Sequence changes in a minibinder against the glycine cleavage system H protein

Target, the H protein from Mandibulata: MIRIIKVTNRIWGNVNHAQRLSSNVLRFSISAVKDRYYTDKHEWIDVKDNIGTIGISDYAQDALGDVVYAELPAVGTEIKIKEECGALESVKAASELYSPASGKVIEINSQVETKPALINQSCYENGWLFKLELSSLEEIPNLMNEEQYAEFIKHDHS

Starting binder, 73 residues: MSAMEAFAESFDEEELKDLMTLLLILLIAYRNASPEEQDVIERAIRLAYYVLRERGKVKEESFEERFGIPPNQ

Predicted complex (target, then binder):
């Protein structure tokens, strides 16, 4: 449940006393904020409040193969969108990690450092890579949503 | 302290987190809205960004430098 009604009313009360927050566009957007968003380098970000959790997609982990090493950014590091911030190495290849958003690293998944195979086993759940405290929320809507990403990877293969 | 500065200072930390979530919702809504809706949403975005900037939760860039959102049109 989104607990933003109080803050929403405070903002609307100062902008114009426009109608209720019953706009179809606004209600759709409340639901859409819960989606994962994706880069064209196959990283995903899941935003809750101002914290983004970051990983790689199922498509990416499958293409990369068995991950044997993960280099994650250090906690406290300031990162900008599209900045190289780490690397994943598999038996097959190495891949740079590019951040889907700007922010400060507040947590890394230490279990992935110990057991990189979590990325292959659970890329959207236990295999997340790091968390950012986001500094630039406007970056998120520019990323691909689930539907756009699904379409993107069809062309990436074919 | 101006009235706008006092308004910004009246948000507690939980409200500032909620405001960041609201800012994201408004940015998504803006991209999907009609021109008339965009005008109202943009004003809401500007106020939310002002509060967050005043409270040090976002960079000190101007709204126009940060978002590149033109006047409603």
């Amino acid at each position: 449940m989104i607990r933003i009604i109080k803050v929403t009313n405070r903002i609307w009360g100062n902008v114009n006393h426009a109608q209720r927050l019953s706009s179809n566009v606004l209600r759709f957007s409340i639901s859409a904020v819960k989606d994962r968003y994706y880069t064209d380098k196959h990283e995903w970000i899941d935003v809750k409040d101002n914290i983004g959790t970051i990983g790689i997609s199922d498509y990416a982990q499958d293409a990369l193969g068995d991950v044997v090493y993960a280099e994650l950014p250090a906690v406290g590091t300031e990162i900008k969108i599209k900045e190289e911030c780490g690397a994943l190495e598999s038996v097959k290849a190495a891949s740079e990690l590019y951040s889907p958003a700007s922010g400060k690293v507040i947590e890394i998944n230490s279990q992935v450092e110990t057991k990189p195979a979590l990325i292959n086993q659970s890329c959207y759940e236990n295999g997340w890579l790091f968390k950012l405290e986001l500094s630039s929320l406007e970056e998120i809507p520019n990323l691909m949503n689930e539907e756009q990403y699904a379409e993107f990877i069809k062309h990436d293969h074919s | 302290m101006s009235a706008m500065e006092a308004f910004a200072e009246s948000f507690d930390e939980e409200e500032l987190k909620d405001l960041m979530t609201l800012l994201l919702i408004l940015l998504i809504a803006y991209r999907n809205a009609s021109p008339e809706e965009q005008d109202v949403i943009e004003r809401a975005i500007r106020l939310a960004y002002y509060v967050l900037r005043e409270r040090g939760k976002v960079k000190e860039e101007s709204f126009e430098e940060r978002f590149g959102i033109p006047p409603n049109q």

The site was mostly helical. The binder's second helix ran from target Ile4, Val7 and Ile11 to a hydrophobic patch around target Val33, Val47, Ile140 and Pro141. Its first helix met target Arg10, its third lay against target Trp12 and Val15, and its fourth reached target Glu138.

All structures and effects on binding described here came from computation, and none was measured. Each design changed the parent sequence, meaning the best binder up to that point.

Design 1. E15A removed a glutamate in the binder's second helix that touched target Val7 and formed a salt bridge with target Arg10. Predicted binding stayed about the same, and the parent sequence was kept. Ala15 only grazed Val7, which suggested that the lost salt bridge had added little on balance.

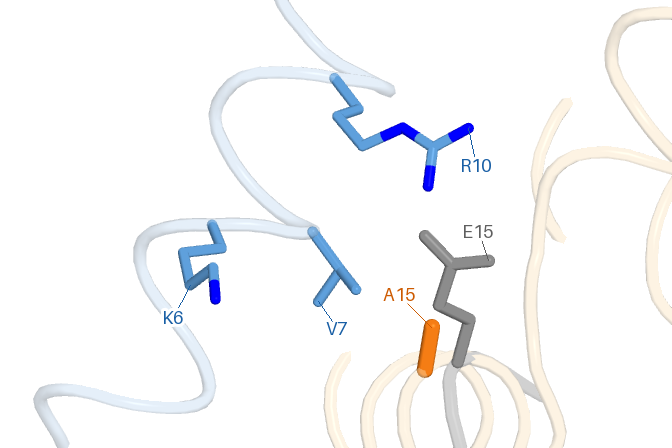
E15A beside target Val7 and Arg10, with the old side chain in gray, the new one in orange and target residues in blue. The close-ups each come from a single predicted structure, whose polar contacts are dashed; the discussion ignores those that don't recur across predictions.

Design 2. I25Q replaced a second-helix isoleucine that rested on target Ser29, Ile30 and Val33. The change was expected to hurt binding and was dropped. No reliable bound structure emerged, but a polar amide probably suited this largely nonpolar surface poorly.

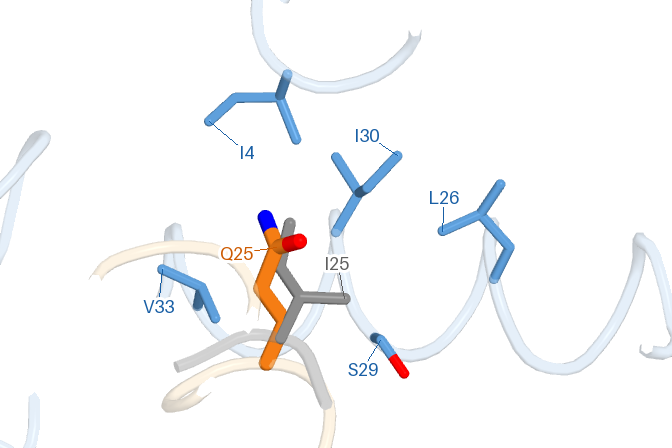
I25Q with target Ser29, Ile30 and Val33.

Design 3. V40Q lengthened a third-helix residue that had touched only target Trp12. It was predicted to boost binding and entered the parent sequence. Gln40 kept Trp12, reached target Asn16 and Gln19, and made a backbone hydrogen bond to Asn16, while binder Ile41 also settled against Trp12. The longer, polar side chain seemed to suit a spot where an aromatic ring bordered polar residues.

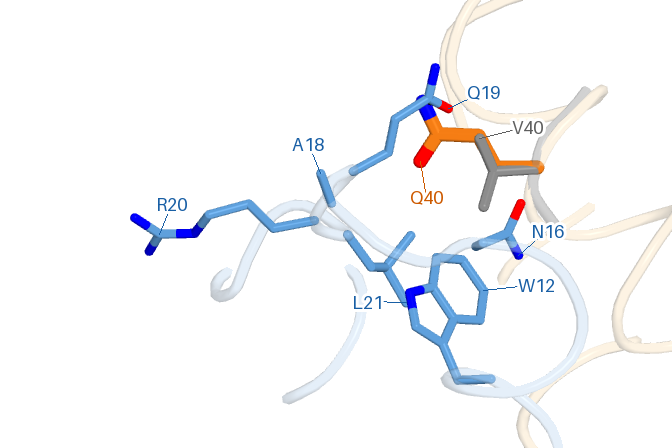
V40Q with target Trp12, Asn16 and Gln19.

Design 4. L47M exchanged a third-helix leucine lying against target Ile11, Asn14 and Val15. Expected binding hardly moved, so leucine stayed. Met47 held Ile11 and Val15 but not Asn14, and either hydrophobic side chain apparently covered the patch adequately.

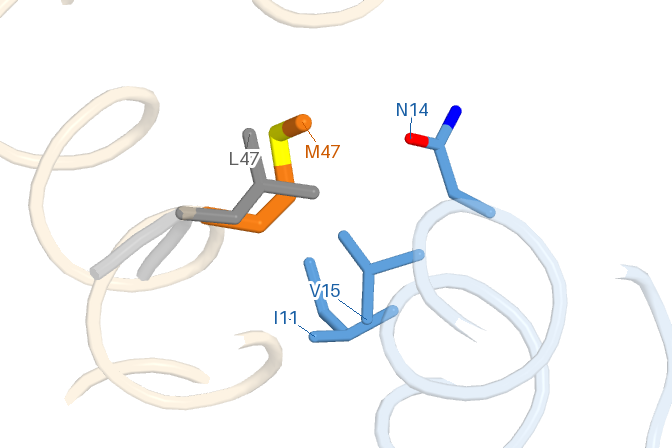
L47M with target Ile11, Asn14 and Val15.

Design 5. L24I, L27I, I41V and A48G came together. In the second helix, Leu24 had contacted target Val33, Val47, Ile140 and Pro141, and Leu27 target Glu138. In the third, Ile41 had contacted target Trp12 and Leu21, and Ala48 had brushed target Ile11. The set was predicted to diminish binding greatly and was discarded. The binder could not be placed with confidence. Added beta branching and a glycine may have weakened the helices, though no single change could be blamed.

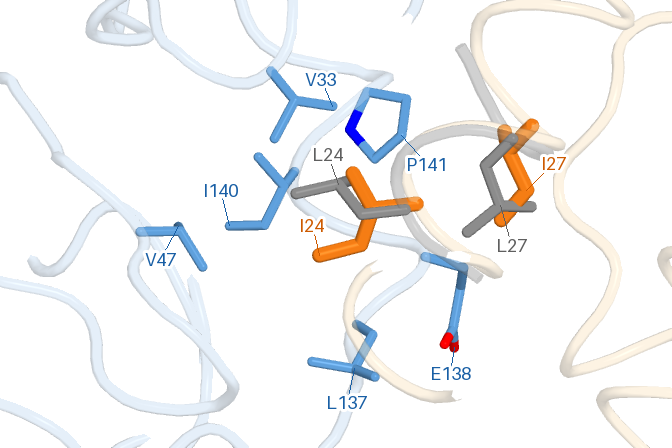
L24I and L27I with target Val33, Val47, Glu138, Ile140 and Pro141.

Design 6. F7D, L19N, R43M and L47R spanned three helices. Binder Phe7, Leu19 and Leu47 had all touched target Ile11, with Leu19 also on target Val7 and Leu47 on target Asn14 and Val15. Binder Arg43 had hydrogen-bonded to target Asn16 and the Val15 backbone. Together the changes were expected to hurt binding, and none was kept. The binder shifted, its Met43 met target His17, and the other three new residues found no stable partner. Loss of hydrophobic cover around Ile11 was a plausible cause, although the changes were not separated.

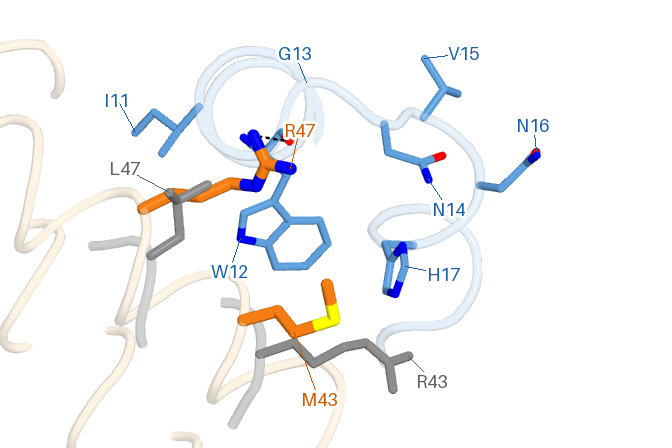
L47R and R43M with target Ile11, Asn14, Val15, Asn16 and His17.

Design 7. L24W enlarged the leucine seated among target Val33, Val47, Ile140 and Pro141. This was predicted to diminish binding, and the parent sequence stood. Trp24 gained target Tyr37 and a hydrogen bond to the Val33 backbone but lost Val47. The ring may have fitted awkwardly in this sequence, though the contacts did not clearly explain the result.

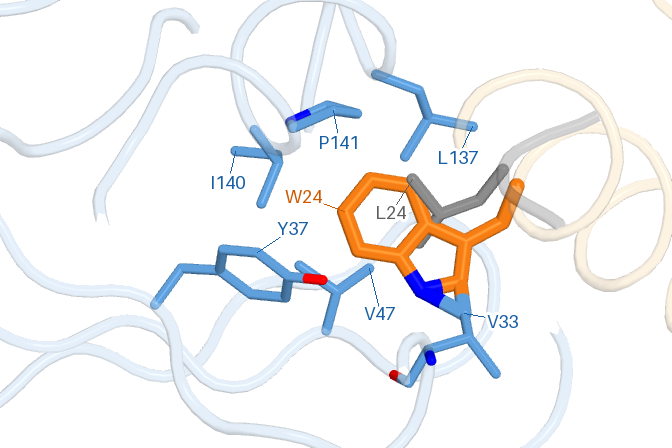
L24W with target Val33, Tyr37, Val47, Ile140 and Pro141.

Design 8. E60M replaced a binder loop glutamate that had no lasting contact with the target. The change was expected to help binding and was carried forward. Met60 lay against target Ser135, Ser136 and Leu137, and binder Leu23 also gained Leu137. A flexible nonpolar chain probably covered that leucine better than a carboxylate could, especially near acidic target Glu138.

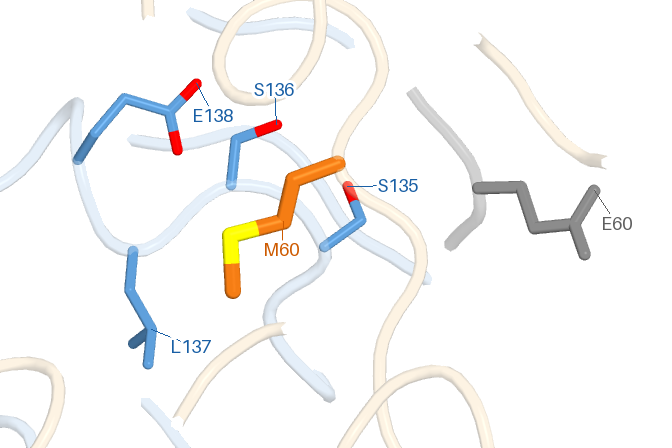
E60M with target Ser135, Ser136, Leu137 and Glu138, the old binder laid onto the new pose.

Design 9. L22G removed a second-helix side chain that touched target Val7, Thr8 and Ile11. Glycine was predicted to boost binding and joined the parent sequence. It only skimmed target Ile4 and Thr8, but binder Phe11 gained target Val7 and Ile11, and binder Phe7 gained target Asn14. Glycine usually costs helix stability, so the benefit may have come from giving these rings room to settle.

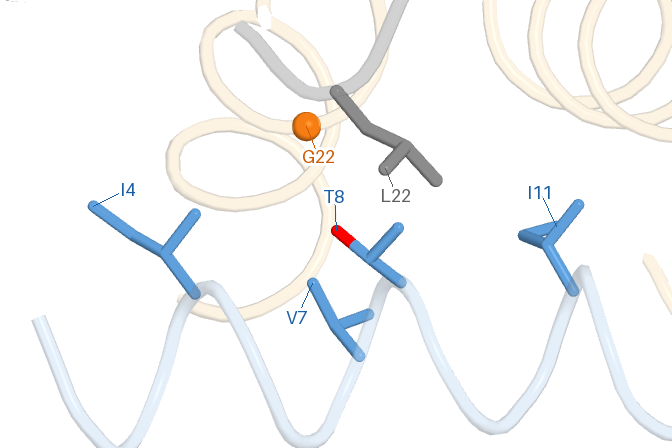
L22G with target Ile4, Val7, Thr8 and Ile11.

Design 10. R66K swapped a fourth-helix arginine that lay against target Glu138. No appreciable effect on binding was predicted, and the change was set aside. Lys66 made the same contact, so either positive side chain appeared to serve.

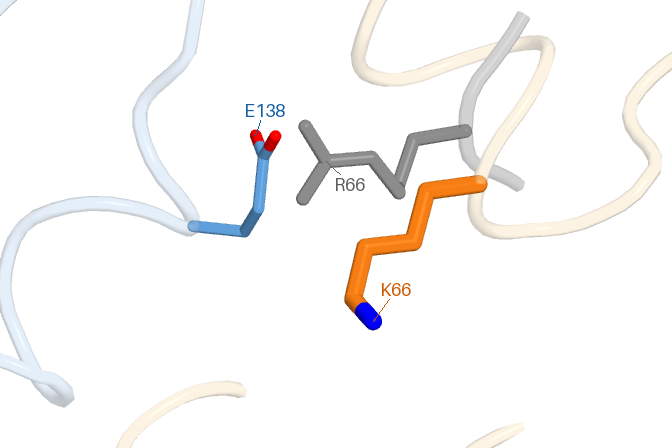
R66K with target Glu138.

Design 11. K17E, L24W, E42K and R66K were combined. Binder Lys17 had grazed target Asp49, and Leu24 had contacted target Val33, Val47, Leu137 and Ile140. Binder Glu42 had no steady partner, and Arg66 had touched target Glu138. The combination was expected to help binding, and all four changes passed into the parent sequence. Trp24 hydrogen-bonded to the backbone of target Ala32 and nestled among target Tyr37, Val47, Leu137, Ile140 and Pro141, while contacts at the other three positions were unchanged. Binder Leu26 gained target Trp12, and binder Ala29 and Ile41 gained target Val25. Since L24W alone had fared worse in design 7, the intervening Gly22 and Met60 or the accompanying changes may have let the ring fit differently. No one change could be credited.

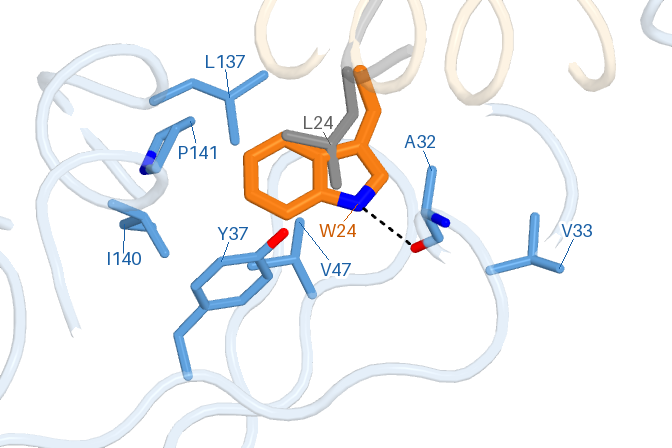
L24W with target Ala32, Tyr37, Val47, Leu137, Ile140 and Pro141.

Design 12. M60H altered the loop methionine, which now rested on target Leu134, Ser135 and Leu137. Histidine was predicted to diminish binding sharply and was rejected. The model gave no dependable arrangement of the complex. Like the original glutamate, a polar ring probably matched these leucines less well than methionine did.

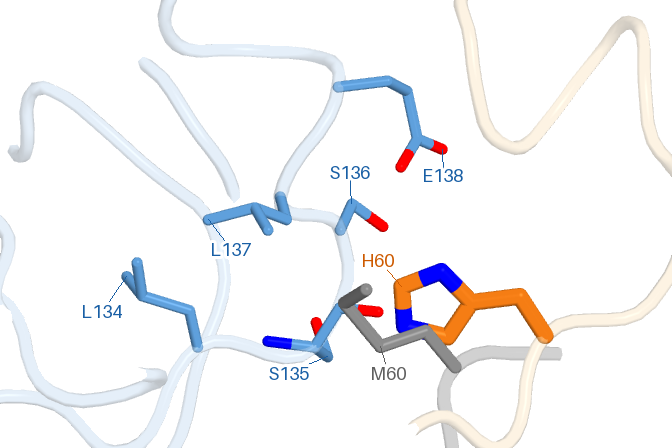
M60H with target Leu134, Ser135 and Leu137.

Design 13. T21I replaced a second-helix threonine that touched target Ile4. It was expected to hurt binding badly, so threonine remained. Ile21 kept Ile4 and reached target Asp49, while binder Met20 lost target Asp49 and Asn50. Extra nonpolar bulk beside a carboxylate may have been unfavorable, but the contacts hardly explained so large an effect.

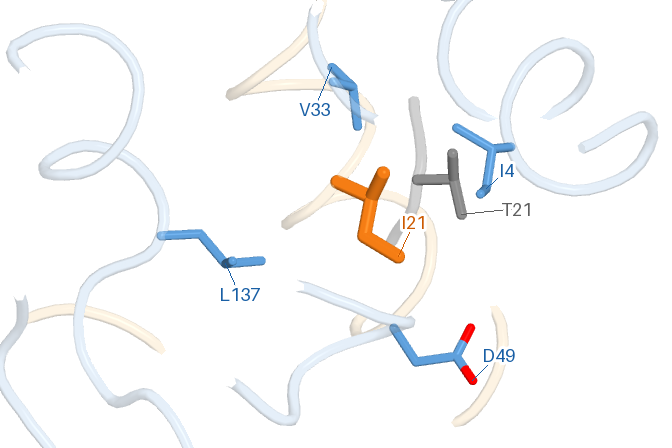
T21I with target Ile4 and Asp49.

Design 14. V58N put an amide in place of a loop valine that leaned on target Asn50. The change was predicted to diminish binding severely and was not retained. With no trustworthy bound structure, the reason was uncertain, though valine may have helped position the loop carrying binder Met60.

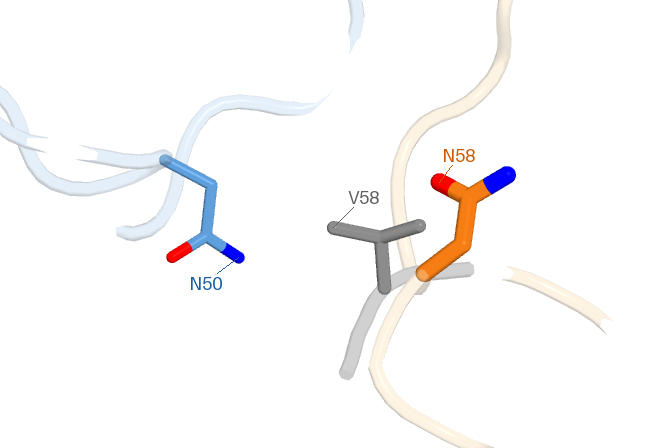
V58N with target Asn50.

Design 15. Q40V restored the starting valine where glutamine touched target Trp12 and Asn16 and made a backbone hydrogen bond to the latter. The reversal was expected to hurt binding greatly, and glutamine stayed. Val40 touched both residues but lacked the bond, and binder Leu26 lost Trp12. As in design 3, glutamine appeared to support both hydrogen bonding and nearby packing.

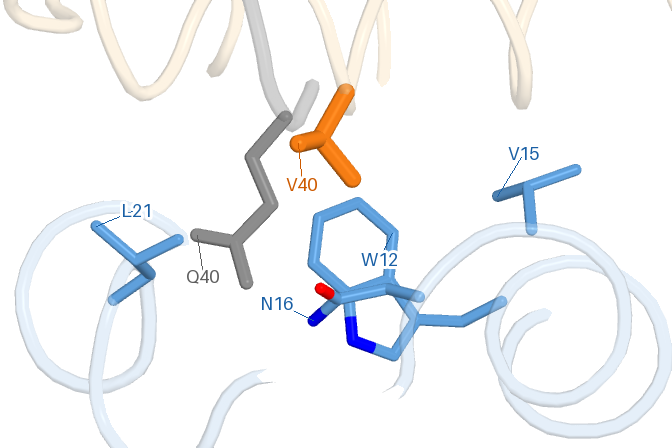
Q40V with target Trp12 and Asn16.

Design 16. S10Q lengthened a first-helix serine that hydrogen-bonded to target Arg10. Glutamine here was predicted to diminish binding steeply and was dropped. The binder's placement became uncertain. Although glutamine can also form hydrogen bonds, the spacing may have called for a short side chain.

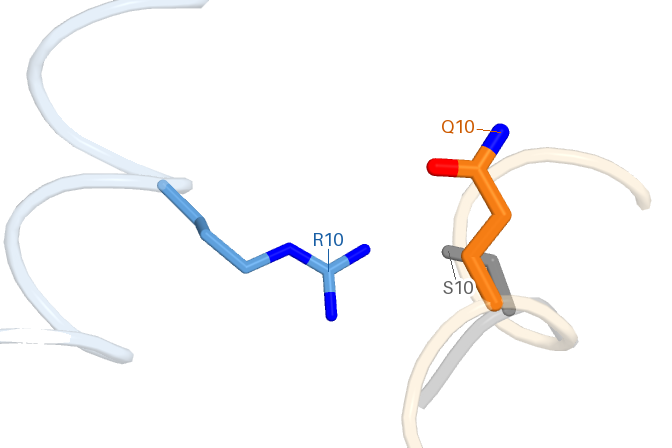
S10Q with target Arg10, the variant laid onto the earlier design's pose.

Design 17. R43Y replaced a third-helix arginine that lay on target Val15 and hydrogen-bonded to target Asn16. This was expected to hurt binding by a large margin, and the parent sequence was kept. Tyr43 retained Val15 but lost the bond, and binder Ala29 and Ile41 lost target Val25. The rigid ring probably could not reproduce arginine's flexible reach to Asn16.

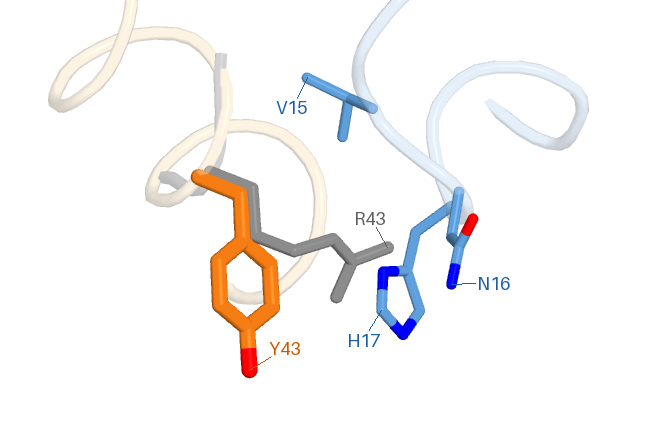
R43Y with target Val15, Asn16 and His17.

The best sequence overall was design 11, which carried K17E, L22G, L24W, V40Q, E42K, E60M and R66K. It was predicted to bind far better than the start, and its interface was modelled with confidence.

Final binder: MSAMEAFAESFDEEELEDLMTGLWILLIAYRNASPEEQDQIKRAIRLAYYVLRERGKVKMESFEEKFGIPPNQ

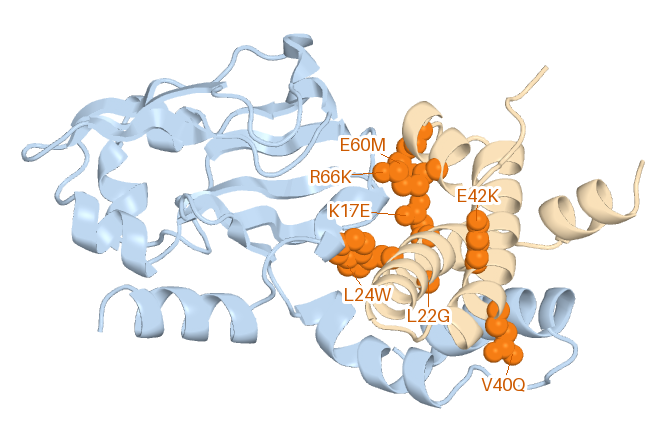
The final complex, with the target in pale blue, the binder in pale orange and side chains that differ from the start as orange spheres.

The predictions favored broad hydrophobic cover of the target's helices. Binder Phe7, Phe11, Leu19 and Leu47 surrounded target Ile11, with methionine tolerated at binder position 47 and glycine preferred to leucine at 22. Binder Ile25 supplied a nonpolar contact at target Ser29 and Ala32, and loop Met60 did so at target Leu134 and Leu137. Binder Trp24 filled the patch around target Tyr37, Val47 and Ile140, but was favored only alongside other changes.

Among the binder's polar residues, the predictions favored a short Ser10 at target Arg10, and long, hydrogen-bonding Gln40 and Arg43 at target Asn16. The Glu15 salt bridge appeared dispensable in the starting binder, and position 66 accepted arginine or lysine. The predictions argued against polar replacements at binder positions 25, 58 and 60, isoleucine at 21, glutamine at 10, valine at 40 and tyrosine at 43.